# Shaping a helical minibinder against a CVNH domain

The target was a CVNH domain-containing protein from Alphaproteobacteria, possibly a single domain of it: MALNVFEVALYAMILSGGQAPLTCERHEAATPVVKCSNGAVATEDEEGRIRYMDGTTVYKGQNGALSFSNGISSHWGSAGWVQFTNNVSVRRTGNNNFKSNGGLTCRPLSDDRATCDKAG

The starting design was an 80-residue minibinder: HLSLGTLRIIAAILRAQRNPLKRRDGRVSKQIIAVTNSGNMDEARLARLEKRQAKLDNKINKIEFAEERTRKAIAAVLAQ

Folding the sequences together gives this model.
């Protein structure tokens, strides 16, 4: 599985505190890279995990629980929310949309672009 | 083979269709947050709000996919 731009955008939104919009784009170079409007840059490590340029790696546990190498982790909250230890909460709606407690919605735009933005 | 001018008009129409849906989606999101944060969670109301939001998300997703295809078509014309 190649570096997924939607997952990169979602995790970048979580890592950045869940308040500011961002857009991410996948670039095809010698090694695929995803670059985001907030400055986040991600590649795939040799185990297939998303790794950001600041060294943060995303770990997926059993049942899809997320943790990050910088110490942020998650647990299931009430009403379908996933709560992160940096006070971001997200829930999945419909198909591939994720909404944050900060009013952002993350969604794919194409195979090489994804966004987390606020409703207007 | 659409012209640059036509593509830009299509993008504007799609944006005009999408913007009010995103505003409505934001209002539904605020209502869902309020319900889940109340000490007295009304599960029936939550279910109705989540169903409404799923419909809004489907409509918004379709429009934003079309906007993205239009953006790529514009970029292709400009790269010629």
């Amino acid at each position: 599985m190649a570096l997924n731009v939607f997952e990169v955008a979602l995790y970048a939104m979580i890592l950045s505190g869940g308040q500011a919009p961002l857009t991410c784009e996948r670039h095809e170079a010698a090694t695929p890279v995803v670059k985001c409007s907030n400055g986040a840059v991600a590649t795939e490590d040799e185990e297939g995990r998303i790794r950001y340029m600041d060294g943060t790696t995303v770990y997926k546990g059993q049942n899809g629980a997320l943790s990050f190498s910088n110490g942020i982790s998650s647990h299931w909250g009430s009403a379908g929310w996933v709560q992160f230890t940096n006070n971001v909460s997200v829930r999945r709606t419909g198909n591939n949309n994720f909404k944050s407690n900060g009013g952002l919605t993350c969604r794919p735009l194409s195979d090489d672009r994804a966004t987390c933005d606020k409703a207007g | 083979h659409l012209s640059l001018g036509t593509l830009r008009i299509i993008a504007a129409i799609l944006r005009a269709q999408r913007n009010p849906l995103k505003r409505r989606d934001g209002r539904v999101s605020k209502q869902i947050i309020a319900v889940t944060n109340s000490g007295n969670m009304d599960e029936a109301r939550l279910a109705r709000l989540e169903k409404r939001q799923a419909k809004l998300d489907n409509k918004i997703n379709k429009i934003e996919f079309a906007e993205e295809r239009t953006r790529k078509a514009i970029a292709a014309v400009l790269a010629q």

The site lay across the target's strands and adjoining loops. It was rich in positive charge from R91, K99, R107 and R113, with acids at D112 and D117 and nonpolar surface at A79, W81 and L109. The binder met it with two helices.

Every structure here was predicted, and every outcome was computed from those models rather than measured. Each variant was built on the reference, meaning the best design so far, and compared with it.

## Helix 2 and the target's strands

The first variant was R45E+Q53E, both in helix 2. Binder R45 had no consistent partner, while Q53 hydrogen-bonded to target R91 and rested against K99. Predicted binding improved, and this became the reference. E53 formed salt bridges with both basic residues, and binder S29 gained a hydrogen bond to K99. An acid between positive charges is the likely explanation, although E45, still out of contact, also made the binder less positive.

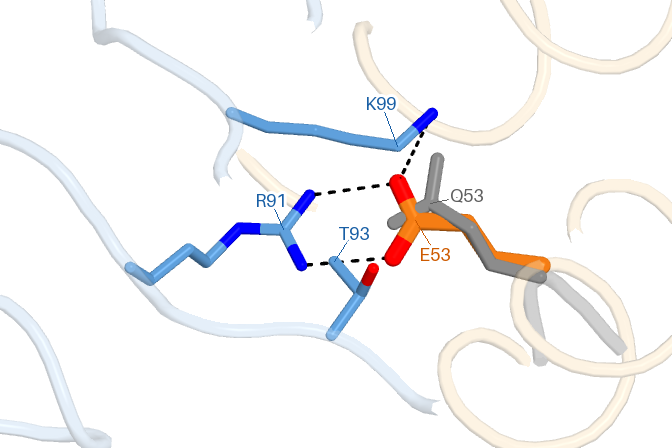
Q53E beside target R91, T93 and K99, with the old side chain gray, the new one orange and target residues blue. In every panel, a dashed line is a polar contact in that particular model; only those that persist from model to model count as bonds in the text.

A16P+F65R changed a helix 1 alanine away from the interface and a helix 2 phenylalanine that grazed target L109. Predicted binding was essentially unchanged, so the reference stayed. R65 only brushed target P108 and L109, and new hydrogen bonds elsewhere, to T93 and the N95 backbone, brought no net benefit.

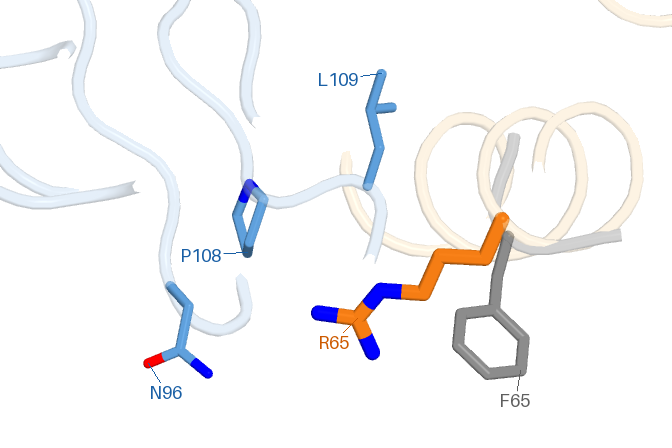
F65R with target N96, P108 and L109.

L46P+A54K replaced helix 2 residues in faint contact with target A79 and N95, respectively. The variant underperformed in silico. Neither new residue held a contact, and binder I32 no longer lay against target R91. Proline may have disturbed the helix, or the added lysine may have suited this basic surface poorly.

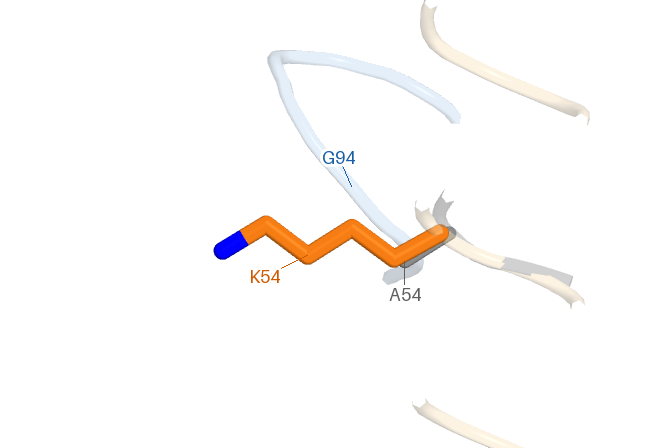
A54K near target G94.

In I32R+N58Q, the helix 1 isoleucine had leaned on target R91, and the helix 2 asparagine had skimmed N95. This was a far poorer predicted binder. The complex could not be modelled reliably, leaving no contacts to interpret, but repulsion between the new arginine and R91 is a plausible cause.

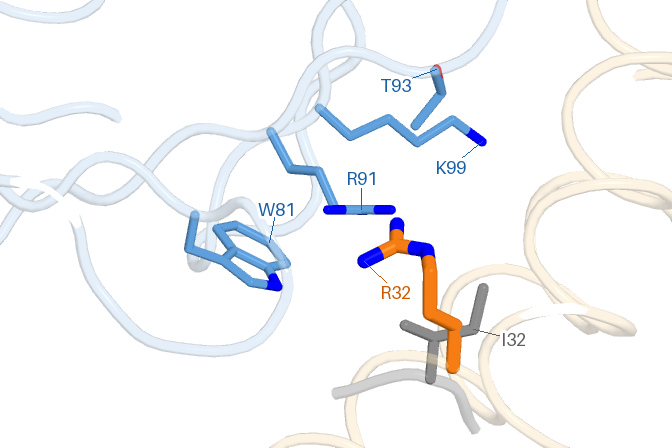
I32R with target W81, R91, T93 and K99.

A54Y+D57S altered the middle of helix 2, where A54 lightly touched target N95 and D57 formed a salt bridge with K99. The modelled interaction got much weaker. Y54 settled against target G94 and S57 hydrogen-bonded to the T93 backbone, but the salt bridge disappeared, as did hydrogen bonds from binder N61 to target R107 and binder E68 to target S110. The new neutral contacts probably could not replace a well-placed charge.

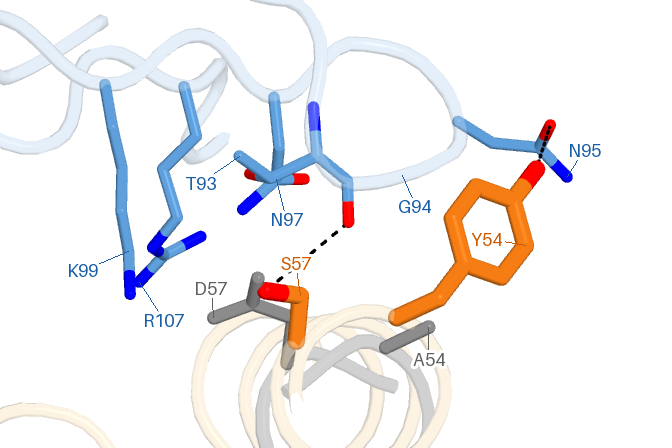
D57S and A54Y among target T93, G94, N95 and K99.

N58H+R71H put histidines at two helix 2 positions. N58 had grazed target N95, and R71 had lain against target R113 despite their shared charge. Predicted binding was reduced. H58 remained marginal, while H71 lost touch with the target. Arginines can stack through their flat ends, so that apparently repulsive pairing may have been useful.

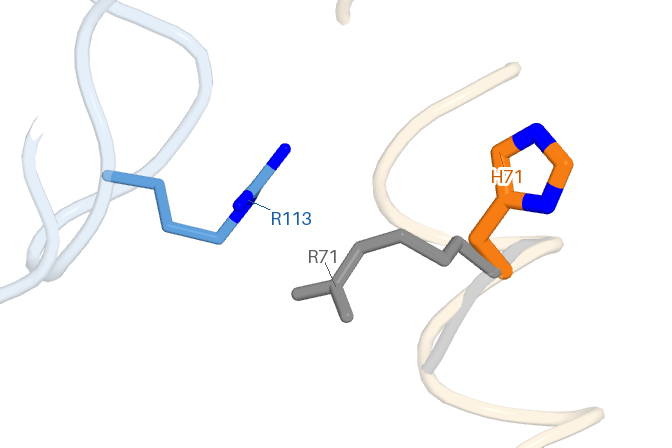
R71H beside target R113.

## Charged contacts along both helices

G26V+E68R combined a helix 1 glycine that brushed target A119 and G120 with a well-connected helix 2 glutamate. E68 contacted target L109, hydrogen-bonded to S110 and formed a salt bridge with R113, though it sat near the acidic D112. Predicted binding fell sharply, and the binder had no dependable placement. Reversing the charge beside R113 is a likely cause, although valine could also have crowded helix 1's contact.

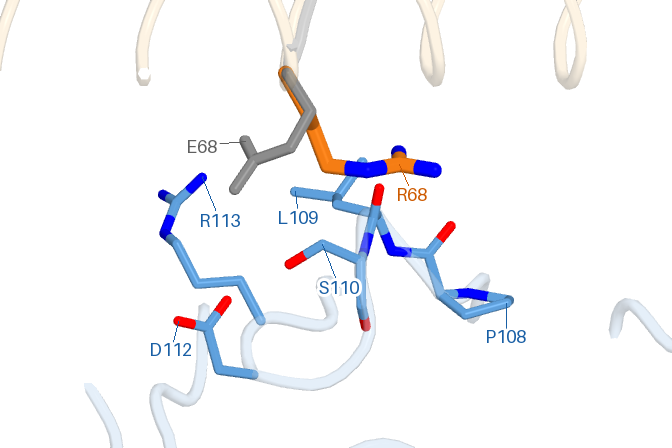
E68R, overlaid on the reference pose, with target L109, S110, D112 and R113.

G26R+S29D stayed within helix 1, changing the same glycine and the serine that hydrogen-bonded to target K99. The result was a poorer predicted binder. R26 lay along target A119 and G120, and D29 traded the K99 hydrogen bond for a salt bridge with R91. These reasonable-looking contacts do not explain the decline.

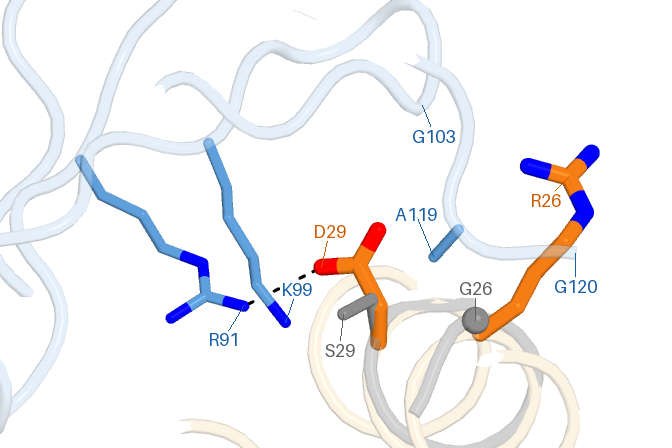
S29D and G26R with target R91, K99, A119 and G120.

D25I+M41K replaced a helix 1 aspartate paired with target K99 and a loop methionine at the fringe of target A79. The variant underperformed badly in silico, with no trustworthy model of the complex. Removing an acid and adding a base may both have worked against binding to a positive surface.

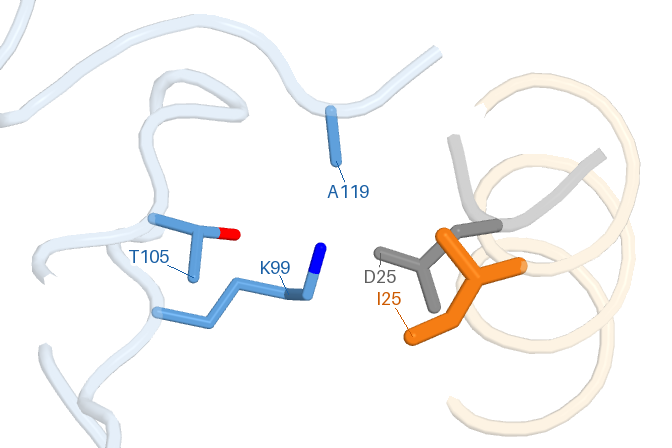
D25I with target K99, T105 and A119.

D25A+R71V again changed the partner of target K99, this time along with the arginine beside target R113. The modelled interaction got weaker. Neither replacement kept a contact, and binder E68 lost its hydrogen bond to target S110. This fits a useful role for D25's charge, though the loss of R71 could share the blame.

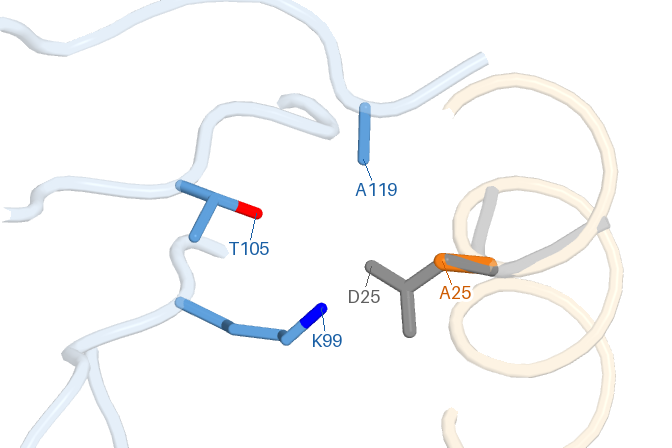
D25A near target K99, T105 and A119.

## Around the target's W81 and R107

T36L+E64Y changed one position on each helix. T36 made glancing contact with target A79 and W81, while E64 formed a salt bridge with target R107 but sat close to the negative D117. The variant outperformed the reference in silico and replaced it.

L36 nestled against A79 and W81, and Y64 lay across R107 and L109 while hydrogen-bonding to D117. Binder K22, R23 and N61 gained contacts, although binder I33 left W81 and the hydrogen bonds to target S110 were lost. Better nonpolar contact and relief of the repulsion near D117 may both have helped.

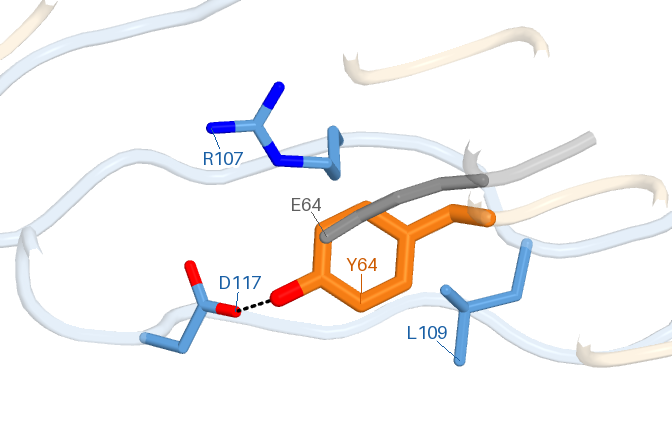
E64Y with target R107, L109 and D117.

D57L+R71L introduced leucines into helix 2. In the new reference, D57 formed salt bridges with target K99 and R107, and R71 still rested on R113. Predicted binding was greatly reduced. L57 touched target T93 and K99, L71 had no partner, and binder N61 no longer pressed against R107. Leucine resembles aspartate in shape, which points to the missing charge as a likely problem.

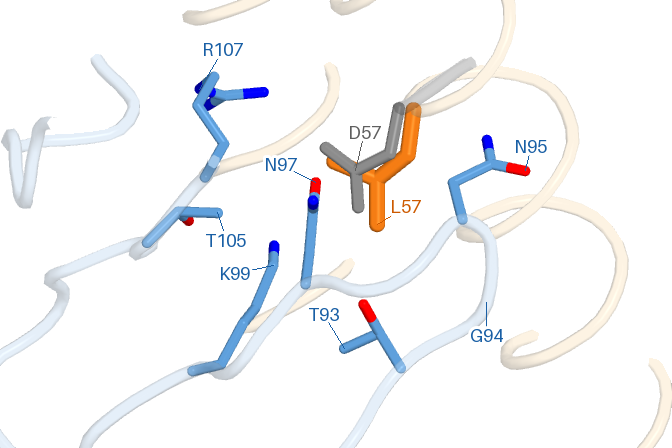
D57L among target T93, N97, K99 and R107.

D57Y+N61S changed that aspartate together with the asparagine one turn along, which hydrogen-bonded to target N97 and R107. The modelled interaction became far weaker, and no reliable binding arrangement emerged. The pair probably dismantled the polar network around R107, since tyrosine lacks the charge and serine has less reach.

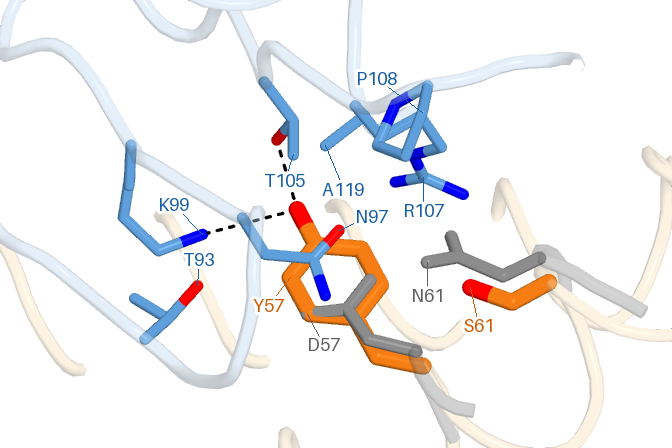
D57Y and N61S with target N97, K99 and R107.

## The target's L109 patch and C-terminal end

In K22N+I32W, both changes lay in helix 1. K22 formed a salt bridge with target D117, hydrogen-bonded to the K118 backbone and touched A119, while I32 by now only grazed R91. This was a much poorer predicted binder. W32 spread over target A79, W81 and R91, but N22 made only faint contacts, and binder R23 came away from target G120. Losing the lysine's reach and charge may have outweighed anything the tryptophan added.

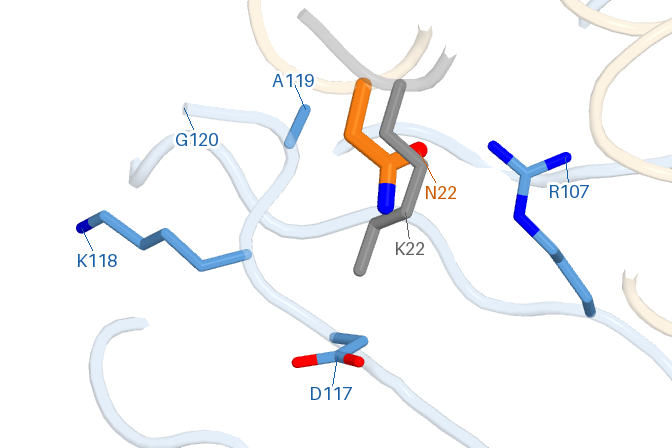
K22N with target D117, K118, A119 and G120.

R23V+Y64H replaced the helix 1 arginine resting on target G120 and the tyrosine contacting R107, L109 and D117. Predicted binding was reduced. V23 still touched G120, and H64 still met R107 and L109, but the hydrogen bond to D117 was gone. Binder K22 also lost its contacts with target K118 and A119, so a looser hold on the chain end may have contributed.

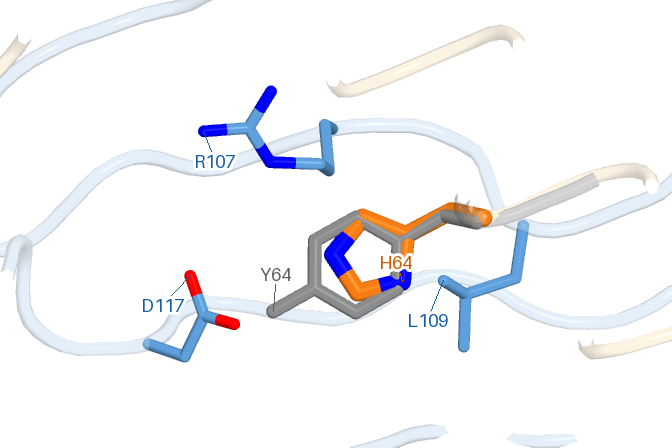
Y64H beside target R107, L109 and D117.

L36G+F65V shortened two nonpolar side chains, the leucine against target A79 and W81 and the phenylalanine against P108 and L109. The variant performed about as well as the reference in silico and was not kept. G36 had no lasting contact, and V65 only skimmed L109. Neither large side chain seemed essential, which suggests that position 64 mattered more in the earlier T36L+E64Y gain.

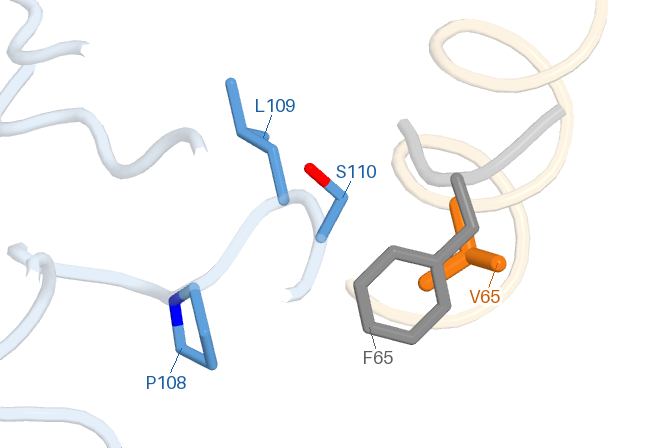
F65V with target P108, L109 and S110.

P20I+K22R changed a helix 1 proline with no regular target contact and the lysine that engaged target D117, K118 and A119. The modelled interaction weakened. R22 kept the salt bridge and backbone hydrogen bond but left A119. On helix 2, Y64, R71 and K72 lost interactions with target D117, R113 and D112, respectively. Either the bulkier arginine or the removal of proline may have shifted how the binder sat.

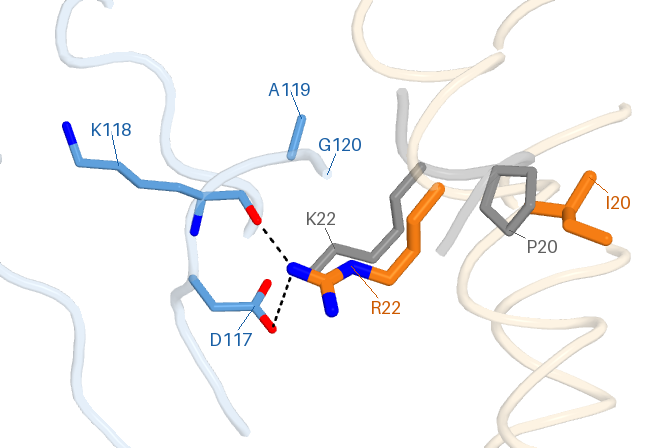
K22R and P20I with target D117, K118, A119 and G120.

Y64M+F65R changed neighbors on helix 2. Y64 covered target R107 and L109 and hydrogen-bonded to D117, while F65 lay on P108 and L109. The variant was a better predicted binder and became the reference.

M64 retained the R107 and L109 contacts without the hydrogen bond, and R65 leaned on L109. Target R107 gained a salt bridge with binder D25 and a hydrogen bond from the backbone of binder D57, although target K99 lost its polar links to binder S29 and E53. Flexible methionine may have let R107 settle toward the binder's acids. F65R had made little difference alongside A16P, but that was on an earlier reference, so the credit cannot be cleanly assigned.

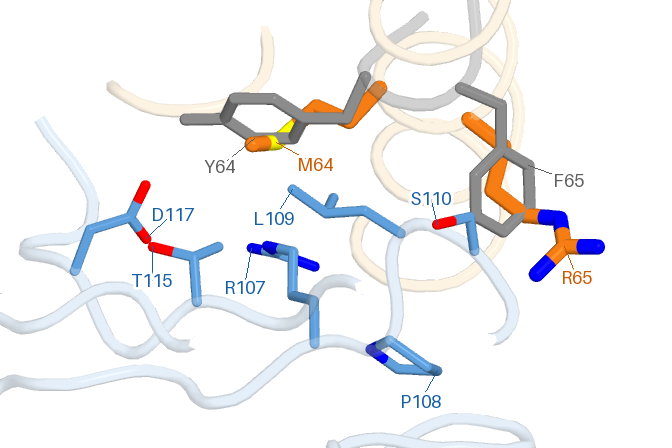
Y64M and F65R with target R107, P108, L109 and D117.

K22L+E68P replaced the lysine paired with target D117 and the glutamate that touched L109 and paired with R113. Predicted binding dropped steeply, and the binder could not be placed with any certainty. Each change removed a salt-bridging charge, and proline may also have distorted helix 2.

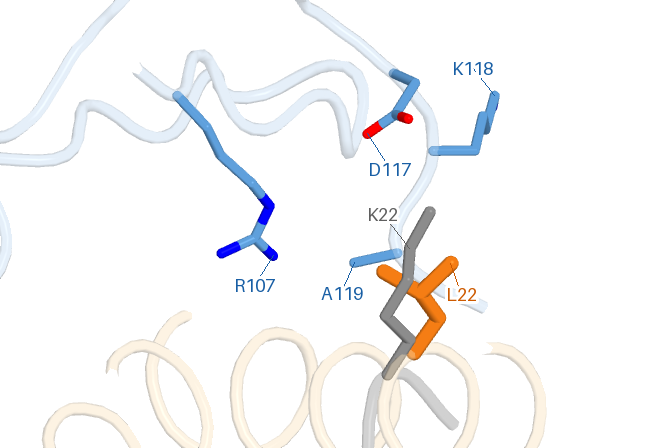
K22L with target R107, D117, K118 and A119.

## The whole interface

The best design carried R45E+Q53E, T36L, E64M (by way of tyrosine) and F65R. It was a far better predicted binder than the start, with a confidently modelled interface.

Its sequence was: HLSLGTLRIIAAILRAQRNPLKRRDGRVSKQIIAVLNSGNMDEAELARLEKREAKLDNKINKIMRAEERTRKAIAAVLAQ

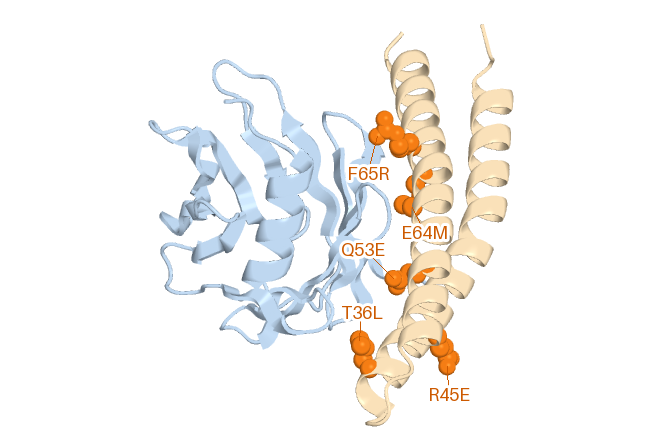
The final complex, with the target pale blue, the binder pale orange and side chains that differ from the start as orange spheres.

The predictions favor acids facing the target's basic strands: binder E53 at target R91, D25 and D57 at K99 and R107, and E68 at R113. Every variant that replaced D57 or E68 fared much worse, though always with a second change. They also favor keeping binder N61 within hydrogen-bonding reach of target N97 and R107, a lysine at position 22 for D117 and the chain end, and probably an arginine at 71 alongside R113.

At binder position 64, the models prefer an uncharged side chain that covers target R107 and L109. Methionine and tyrosine both appeared in improved variants, whereas histidine did not, and a hydrogen bond to D117 was optional. Positions 36 and 65 look tolerant. The predictions argue against trading the central acids for neutral residues, pointing new positive charges at the basic patch from positions such as 32 and 68, and putting proline into helix 2.